The target here is a DUF4352 domain-containing protein from an uncultured *Acetatifactor* species, and the sequence shown may be only one domain of it. The binder is a 66-residue minibinder. Everything said below about structure and binding is computed, not observed in an experiment.

Target sequence: MKIPRSYEEPQEETKDKYHVGDTWENKTLRMTYTSCYEFTEYNQYNAPADGNKIICAEFEFENIGSSDTTVMYTDFHGYADGYEVNQSYAPDGTGMDFSVKMSAGRKGTGKVAFEVPEGAQEIEIEFSPNFWTSENVIFVYE
Starting design: DEERARREREFVERMFATVARGAGRANKDDPELRRAVANLRRLAEEVGAPGLTPEMVERLLELARR

In silico complex, binder last:
């Protein structure tokens, strides 16, 4: 018995890029991109390497499905000028939660941070809620 | 899930290295070092990774005592 791949709805031809204030959703998760900024209040234990800066993005989440869900920091990937960059460990000041756990109908918030070159021109944050589907969402840092 | 585990381990390792760099320059009894170590422990517990050992934590605290 085969999964009927030919039955699937056409994939969206173009994935829209999302900007601060935009909302994305699938069948189980609604996600609002609430802000982004450069984090400069680091200390010696979380400072970026010389020549880099830390950028942060903040989100609101709502579990619109019928079962528990978790959004993990590892569901996000950062890119600077097309190159993947490392996620940054942020101090308590950025409010980074490594996971956001929500029972059905509940809401949460989260932050992610990335270390990017100071001169980076195009910085994007990609959210990948499910590795076996093509549900990749691009959030623009600006 | 194997990719997620790899990314989690790498993140813990990068966090440890960053804290260790700071600890090498720390004054004794720096409360921010203790906070950084506590955050590292919390991350390791959250991801269930064995990447952070009691020995590694002790090394960070020893660096801060120099």

The starting design was modelled with two helices against the target. On helix 1, binder R4 paired with target D75 and R7 with target E84, while F11 lay in a pocket lined by target Y73, Q87, S88, Y89 and F98. The end of that helix, the loop after it and the start of helix 2 gathered around target Y45, with binder D30, E32, L33 and A36 all touching it. Further along helix 2, N39 and L43 reached target Y89 and Y73, and E46 hydrogen-bonded to target S99. Each design below changed two binder residues of the best design so far.

The first design carried F11->L/D30->N. It was disfavored by the calculation, so the starting design remained the one to beat. F11 had filled the aromatic pocket around target Y73 and Y89, and D30 had hydrogen-bonded to target Y45. The model found no reliable placement for either new side chain. Leucine is smaller than phenylalanine and not aromatic, which may have left that pocket poorly filled.

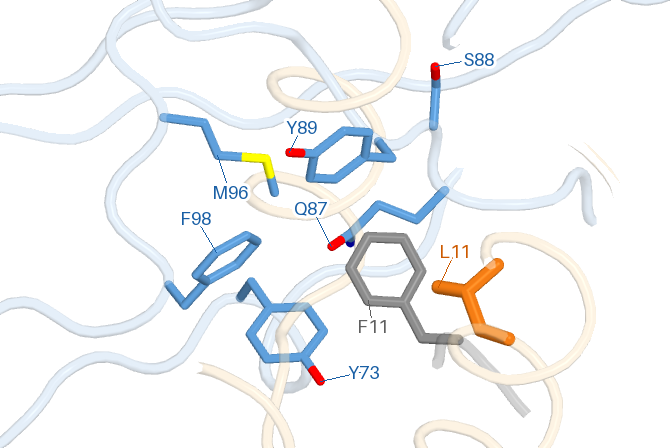
Binder F11->L laid onto the earlier design's pose, with the old side chain in gray, the new one in orange and target residues including Y73, Q87, S88 and Y89 in blue. Each close-up shows one of several predicted models, with close polar atoms joined by dashes; the text follows the consensus of the predictions, so the two can differ.

Next came V19->A/L33->Q, again on the starting design. It scored below the best design so far. V19 had only grazed target Y45, while L33 had rested firmly against it. Neither replacement was placed with confidence. Glutamine is polar where leucine is greasy, so it was probably a poorer partner for the tyrosine ring.

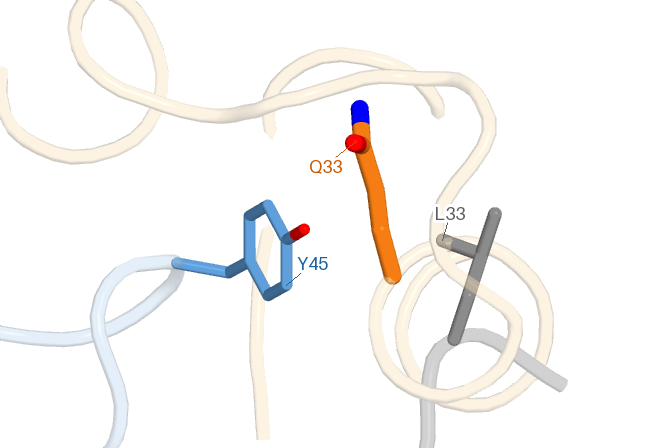
Binder L33->Q beside target Y45.

The following design combined M15->Y/E46->R, one replacement on each helix. Computed binding went up by a large margin, and this became the best design so far. Y15 kept M15's contact with target Y89 and added a hydrogen bond to target D92. E46 had hydrogen-bonded to target S99; R46 turned instead to target D97, forming a salt bridge and a side-chain hydrogen bond to its backbone. Binder R4 and E8 also gained hydrogen bonds, to the backbone of target T70 and to target Y73. A positive side chain near the negative D97 seems a better match than glutamate, though the two replacements were never tested apart.

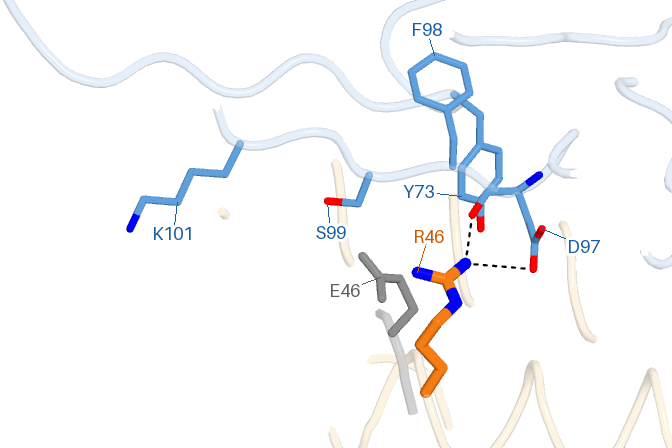
Binder E46->R near target D97, with Y73, F98, S99 and K101 also drawn.

With Y15 and R46 in place, E8->Q/L43->I was tried. The predicted effect was negative, and the best design so far stood. E8 had touched target M72 and hydrogen-bonded to target Y73; Q8 kept only a packing contact with Y73. L43 had touched target Y89 and D97, whereas I43 met M96 instead. Losing the charge of glutamate may have weakened the hold on Y73, but the shift at position 43 could matter as much.

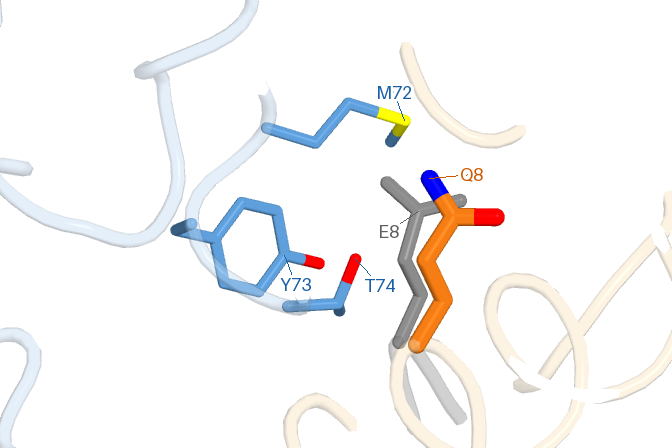
Binder E8->Q beside target M72, Y73 and T74.

V19->S/R21->Y altered the far end of helix 1. This design scored far below the best so far, which was kept. Both original residues made only marginal contacts, V19 with target Y45 and R21 with target A47 and A49, and neither new side chain settled into a trustworthy position. Serine is smaller and more polar than valine, which may suit the neighborhood of Y45 less well, but such slight contacts don't account for so large a drop.

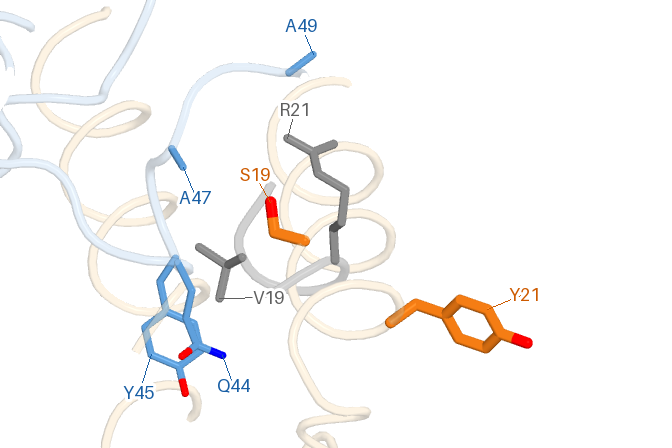
Binder V19->S and R21->Y laid onto the earlier design's pose, near target Q44, Y45, A47 and A49.

L33->F/R46->M paired a larger ring with the loss of a charge. It was strongly disfavored by the calculation, leaving the best design so far unchanged. F33 still lay against target Y45, as L33 had. M46, however, lost every link to target D97 and only brushed M96, and the hydrogen bonds from binder R4 and E8 to target T70 and Y73 disappeared too. An uncharged methionine can't form a salt bridge with D97, a likely part of the loss.

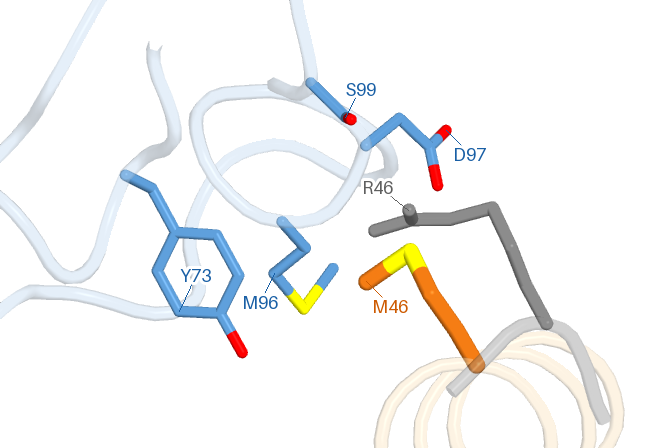
Binder R46->M near target Y73, M96, D97 and S99.

In F11->R/R42->F, a ring gave way to a charge on helix 1 and a charge to a ring on helix 2. Computed binding went down sharply, and the earlier best was retained. F11 had been packed among target Y73, Q87, S88 and Y89, and R42 had formed a salt bridge with target D97. Neither replacement had a dependable pose. A charged arginine is probably a poor filler for an aromatic pocket, and phenylalanine has no charge to offer D97.

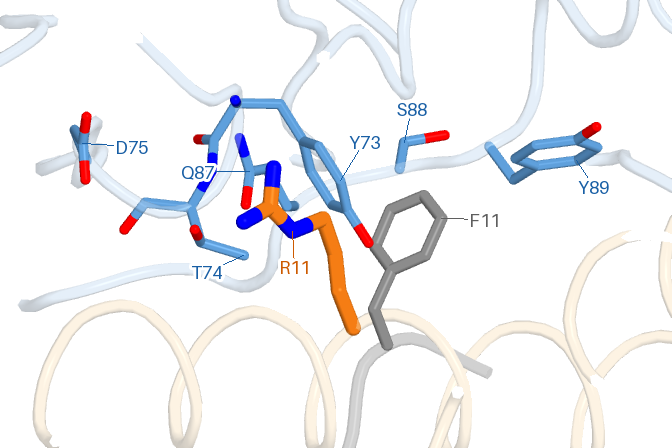
Binder F11->R laid onto the earlier design's pose, near target Y73, T74, D75, Q87, S88 and Y89.

R7->K/R42->A came next, and it too fell far below the best design so far, which carried on. K7 still touched target T74 and H77 and hydrogen-bonded to H77, but R7's side-chain hydrogen bonds to the backbone of T74 and F76 were gone. A42 had no lasting contact in place of the salt bridge to D97. Since lysine keeps the positive charge, charge alone was perhaps not enough at position 7; alanine removes it altogether at position 42.

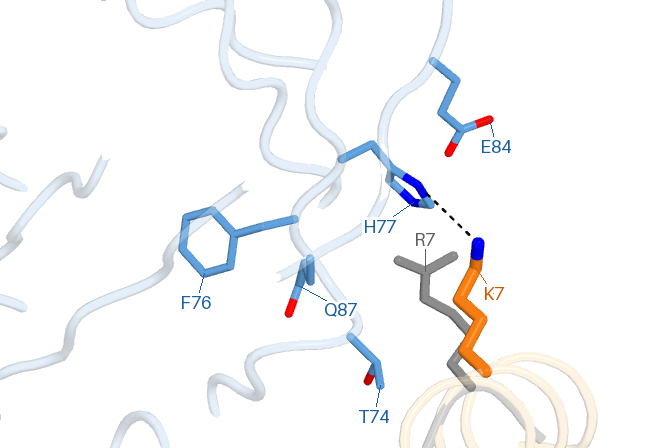
Binder R7->K near target T74, F76, H77, E84 and Q87.

The design with R7->Q/F11->L changed two neighbors on the same face of helix 1. The predicted effect was strongly negative, and nothing was carried forward. R7 had held target T74, F76 and H77, and F11 the pocket around Y73 and Y89. Both new side chains lacked a reliable placement. The pair gave up a positive charge and an aromatic ring together, so the likely cost can't be divided between them.

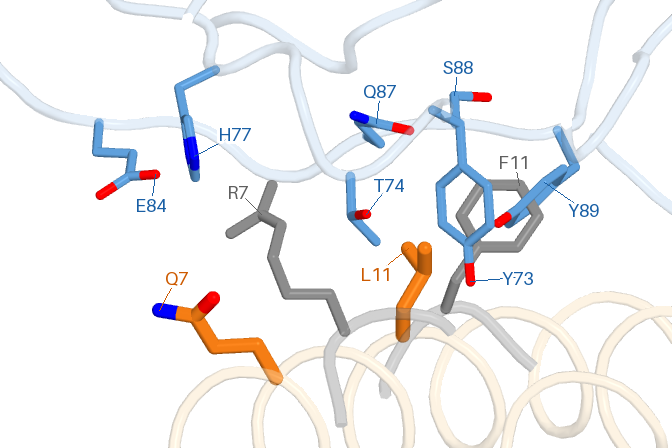
Binder R7->Q and F11->L near target Y73, T74, H77, E84, Q87, S88 and Y89.

Y15->R/R46->L revisited the two positions altered earlier. It scored far below the best design so far, which again survived. Y15 had packed against target Y89 and hydrogen-bonded to D92, while R46 had gripped D97; the model was unsure where either replacement sat. Leucine can't pair with the charge on D97, and arginine lacks the aromatic ring that had faced Y89, so both may have contributed.

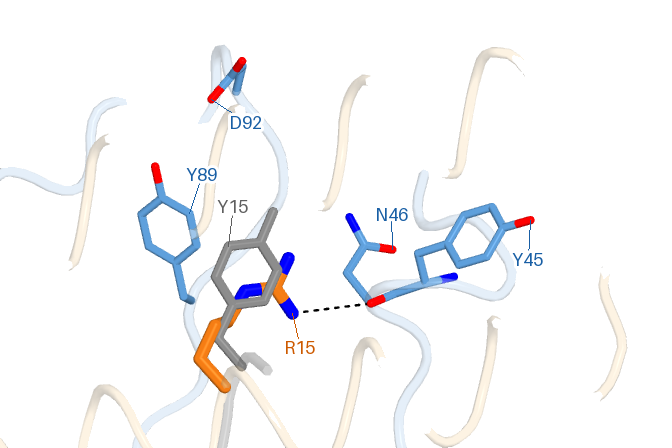
Binder Y15->R near target Y45, N46, Y89 and D92.

G22->V/E32->D worked on either side of the loop between the helices. This one was favored by a wide margin and became the new best design so far. G22 had offered only a backbone hydrogen bond to target Q44; V22 packed against Y45 instead. D32 kept E32's contacts with target N43 and Y45. Binder T18 moved from N46 to pack on and hydrogen-bond with target Y89, which also gained a hydrogen bond from the backbone of R14. The added bulk of valine against Y45 probably helped, but the two replacements weren't separated.

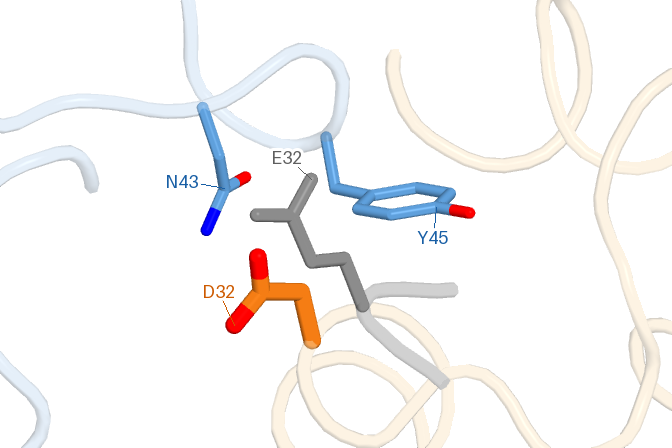
Binder E32->D beside target N43 and Y45.

On this new base, T18->N/K28->R was tested. It was disfavored by the calculation, so V22 and D32 went forward without it. N18 kept both contacts with target Y89 and even added a side-chain hydrogen bond to the backbone of Y45. Position 28 had no steady target contact before or after. The contacts don't explain the result.

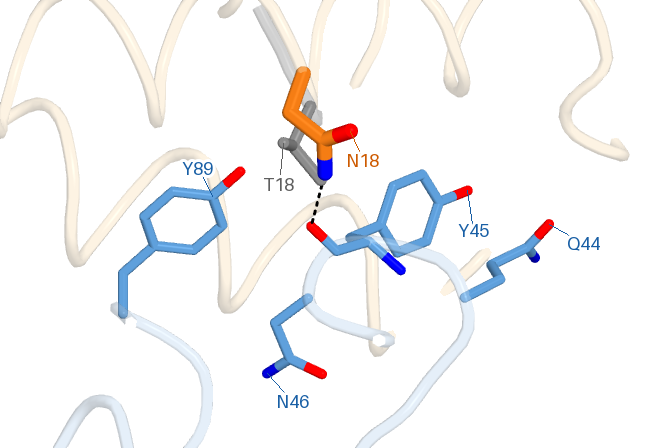
Binder T18->N near target Q44, Y45, N46 and Y89.

D1->S/E13->A removed two negative charges from binder positions with no steady target contact. Computed binding went down, and the best design so far held. The one visible loss was the hydrogen bond between the backbone of binder R14 and target Y89. Why these replacements would disturb it isn't clear from the contacts.

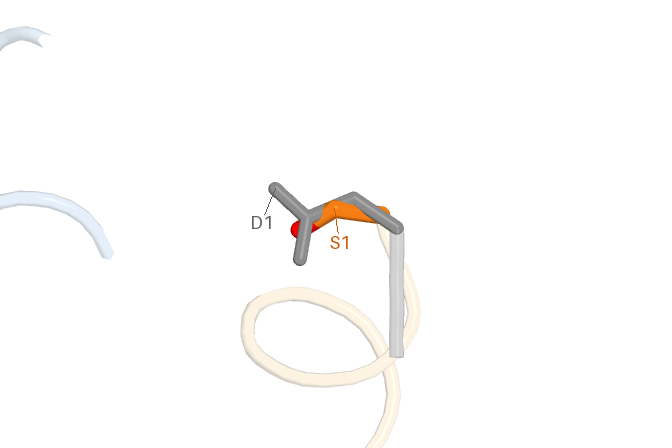
Binder D1->S, with no target residue close enough to be drawn.

E13->A returned with a different partner in E13->A/K28->R. The design scored far below the best so far and was set aside. Again neither position met the target, and again the backbone hydrogen bond from R14 to target Y89 was missing. That loss may be part of the story, but it hardly accounts for the size of the drop.

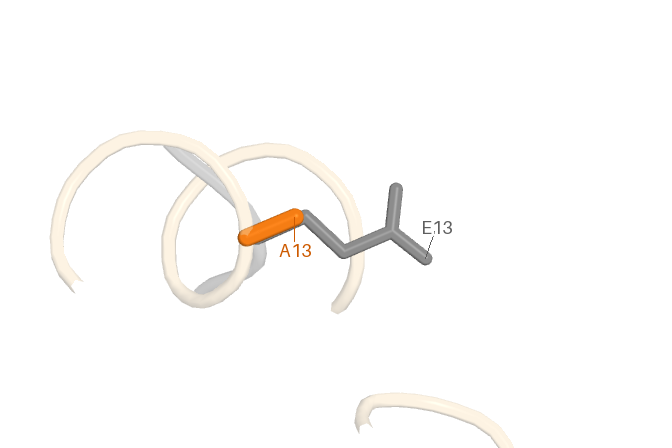
Binder E13->A, with no target residue close enough to be drawn.

N27->G/A49->V touched the loops on either side of helix 2. The calculation came out heavily against it, and the best design so far was unchanged. Neither residue had a steady partner on the target, yet the R14 backbone hydrogen bond to Y89 and the contact between binder A26 and target Y45 both vanished. Glycine, lacking a side chain, may have loosened the loop that carries A26, though this remains a guess.

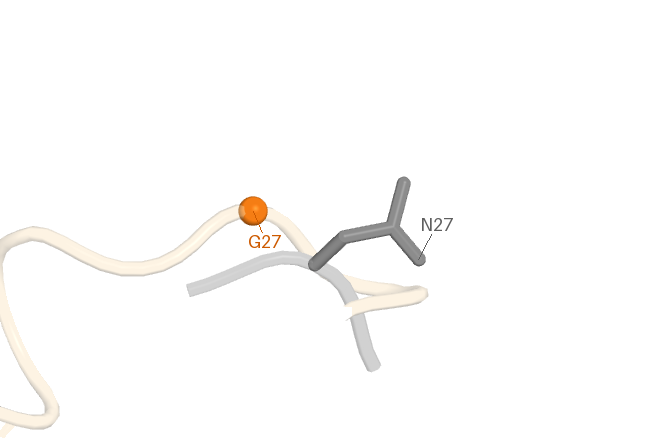
Binder N27->G, with no target residue close enough to be drawn.

L33->I/R46->M put a branched side chain opposite target Y45 and an uncharged one opposite D97. Its predicted effect was strongly negative, and the best design so far kept its place. L33 had packed on Y45, and R46 had held D97 through a salt bridge and a hydrogen bond to its backbone. Neither new side chain was confidently placed. The missing positive charge near D97 is a plausible contributor, but the change at L33 can't be excluded.

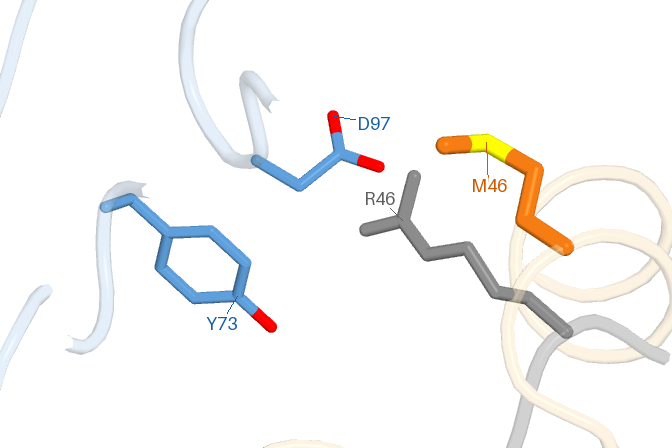
Binder R46->M laid onto the earlier design's pose, near target Y73 and D97.

The overall best was therefore the design that added G22->V/E32->D to M15->Y/E46->R, and it scored far above the starting design.

Final design: DEERARREREFVERYFATVARVAGRANKDDPDLRRAVANLRRLAERVGAPGLTPEMVERLLELARR

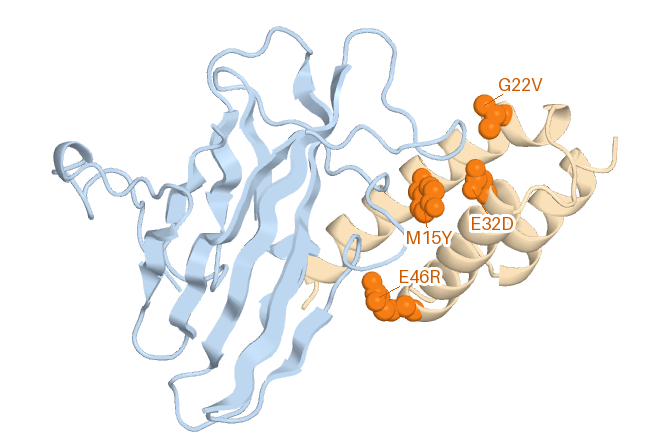
The whole final complex, with the target in pale blue, the binder in pale orange and the side chains that differ from the starting design as orange spheres.

What does this target want from a binder? The predictions favor three linked patches. Around target Y73 and Y89, they favor aromatic F11 and Y15, with E8 hydrogen-bonding to Y73; leucine or arginine at 11 and arginine at 15 appeared only in designs that lost ground. Along target T74 to H77, they favor arginine at 7, since designs with lysine or glutamine there fell far behind. R4 pairs with D75 nearby but was never varied.

Target D97 calls for positive charge, supplied by R42 and R46. Every design that put an uncharged side chain at either position scored far lower, always with a second replacement alongside. Target Y45 favors a greasy surround, with V22, L33 and A36 against it and the acidic D30 hydrogen-bonding to it. Glutamine, phenylalanine and isoleucine at 33 all came in losing pairs, so leucine is the safer choice there.

It also seems wise to avoid treating residues without target contacts as free to change: designs altering D1, E13, N27, K28 or A49 all scored lower, for reasons the contacts don't show. And because replacements always came in pairs, each of these preferences is a modelled tendency, not an isolated effect.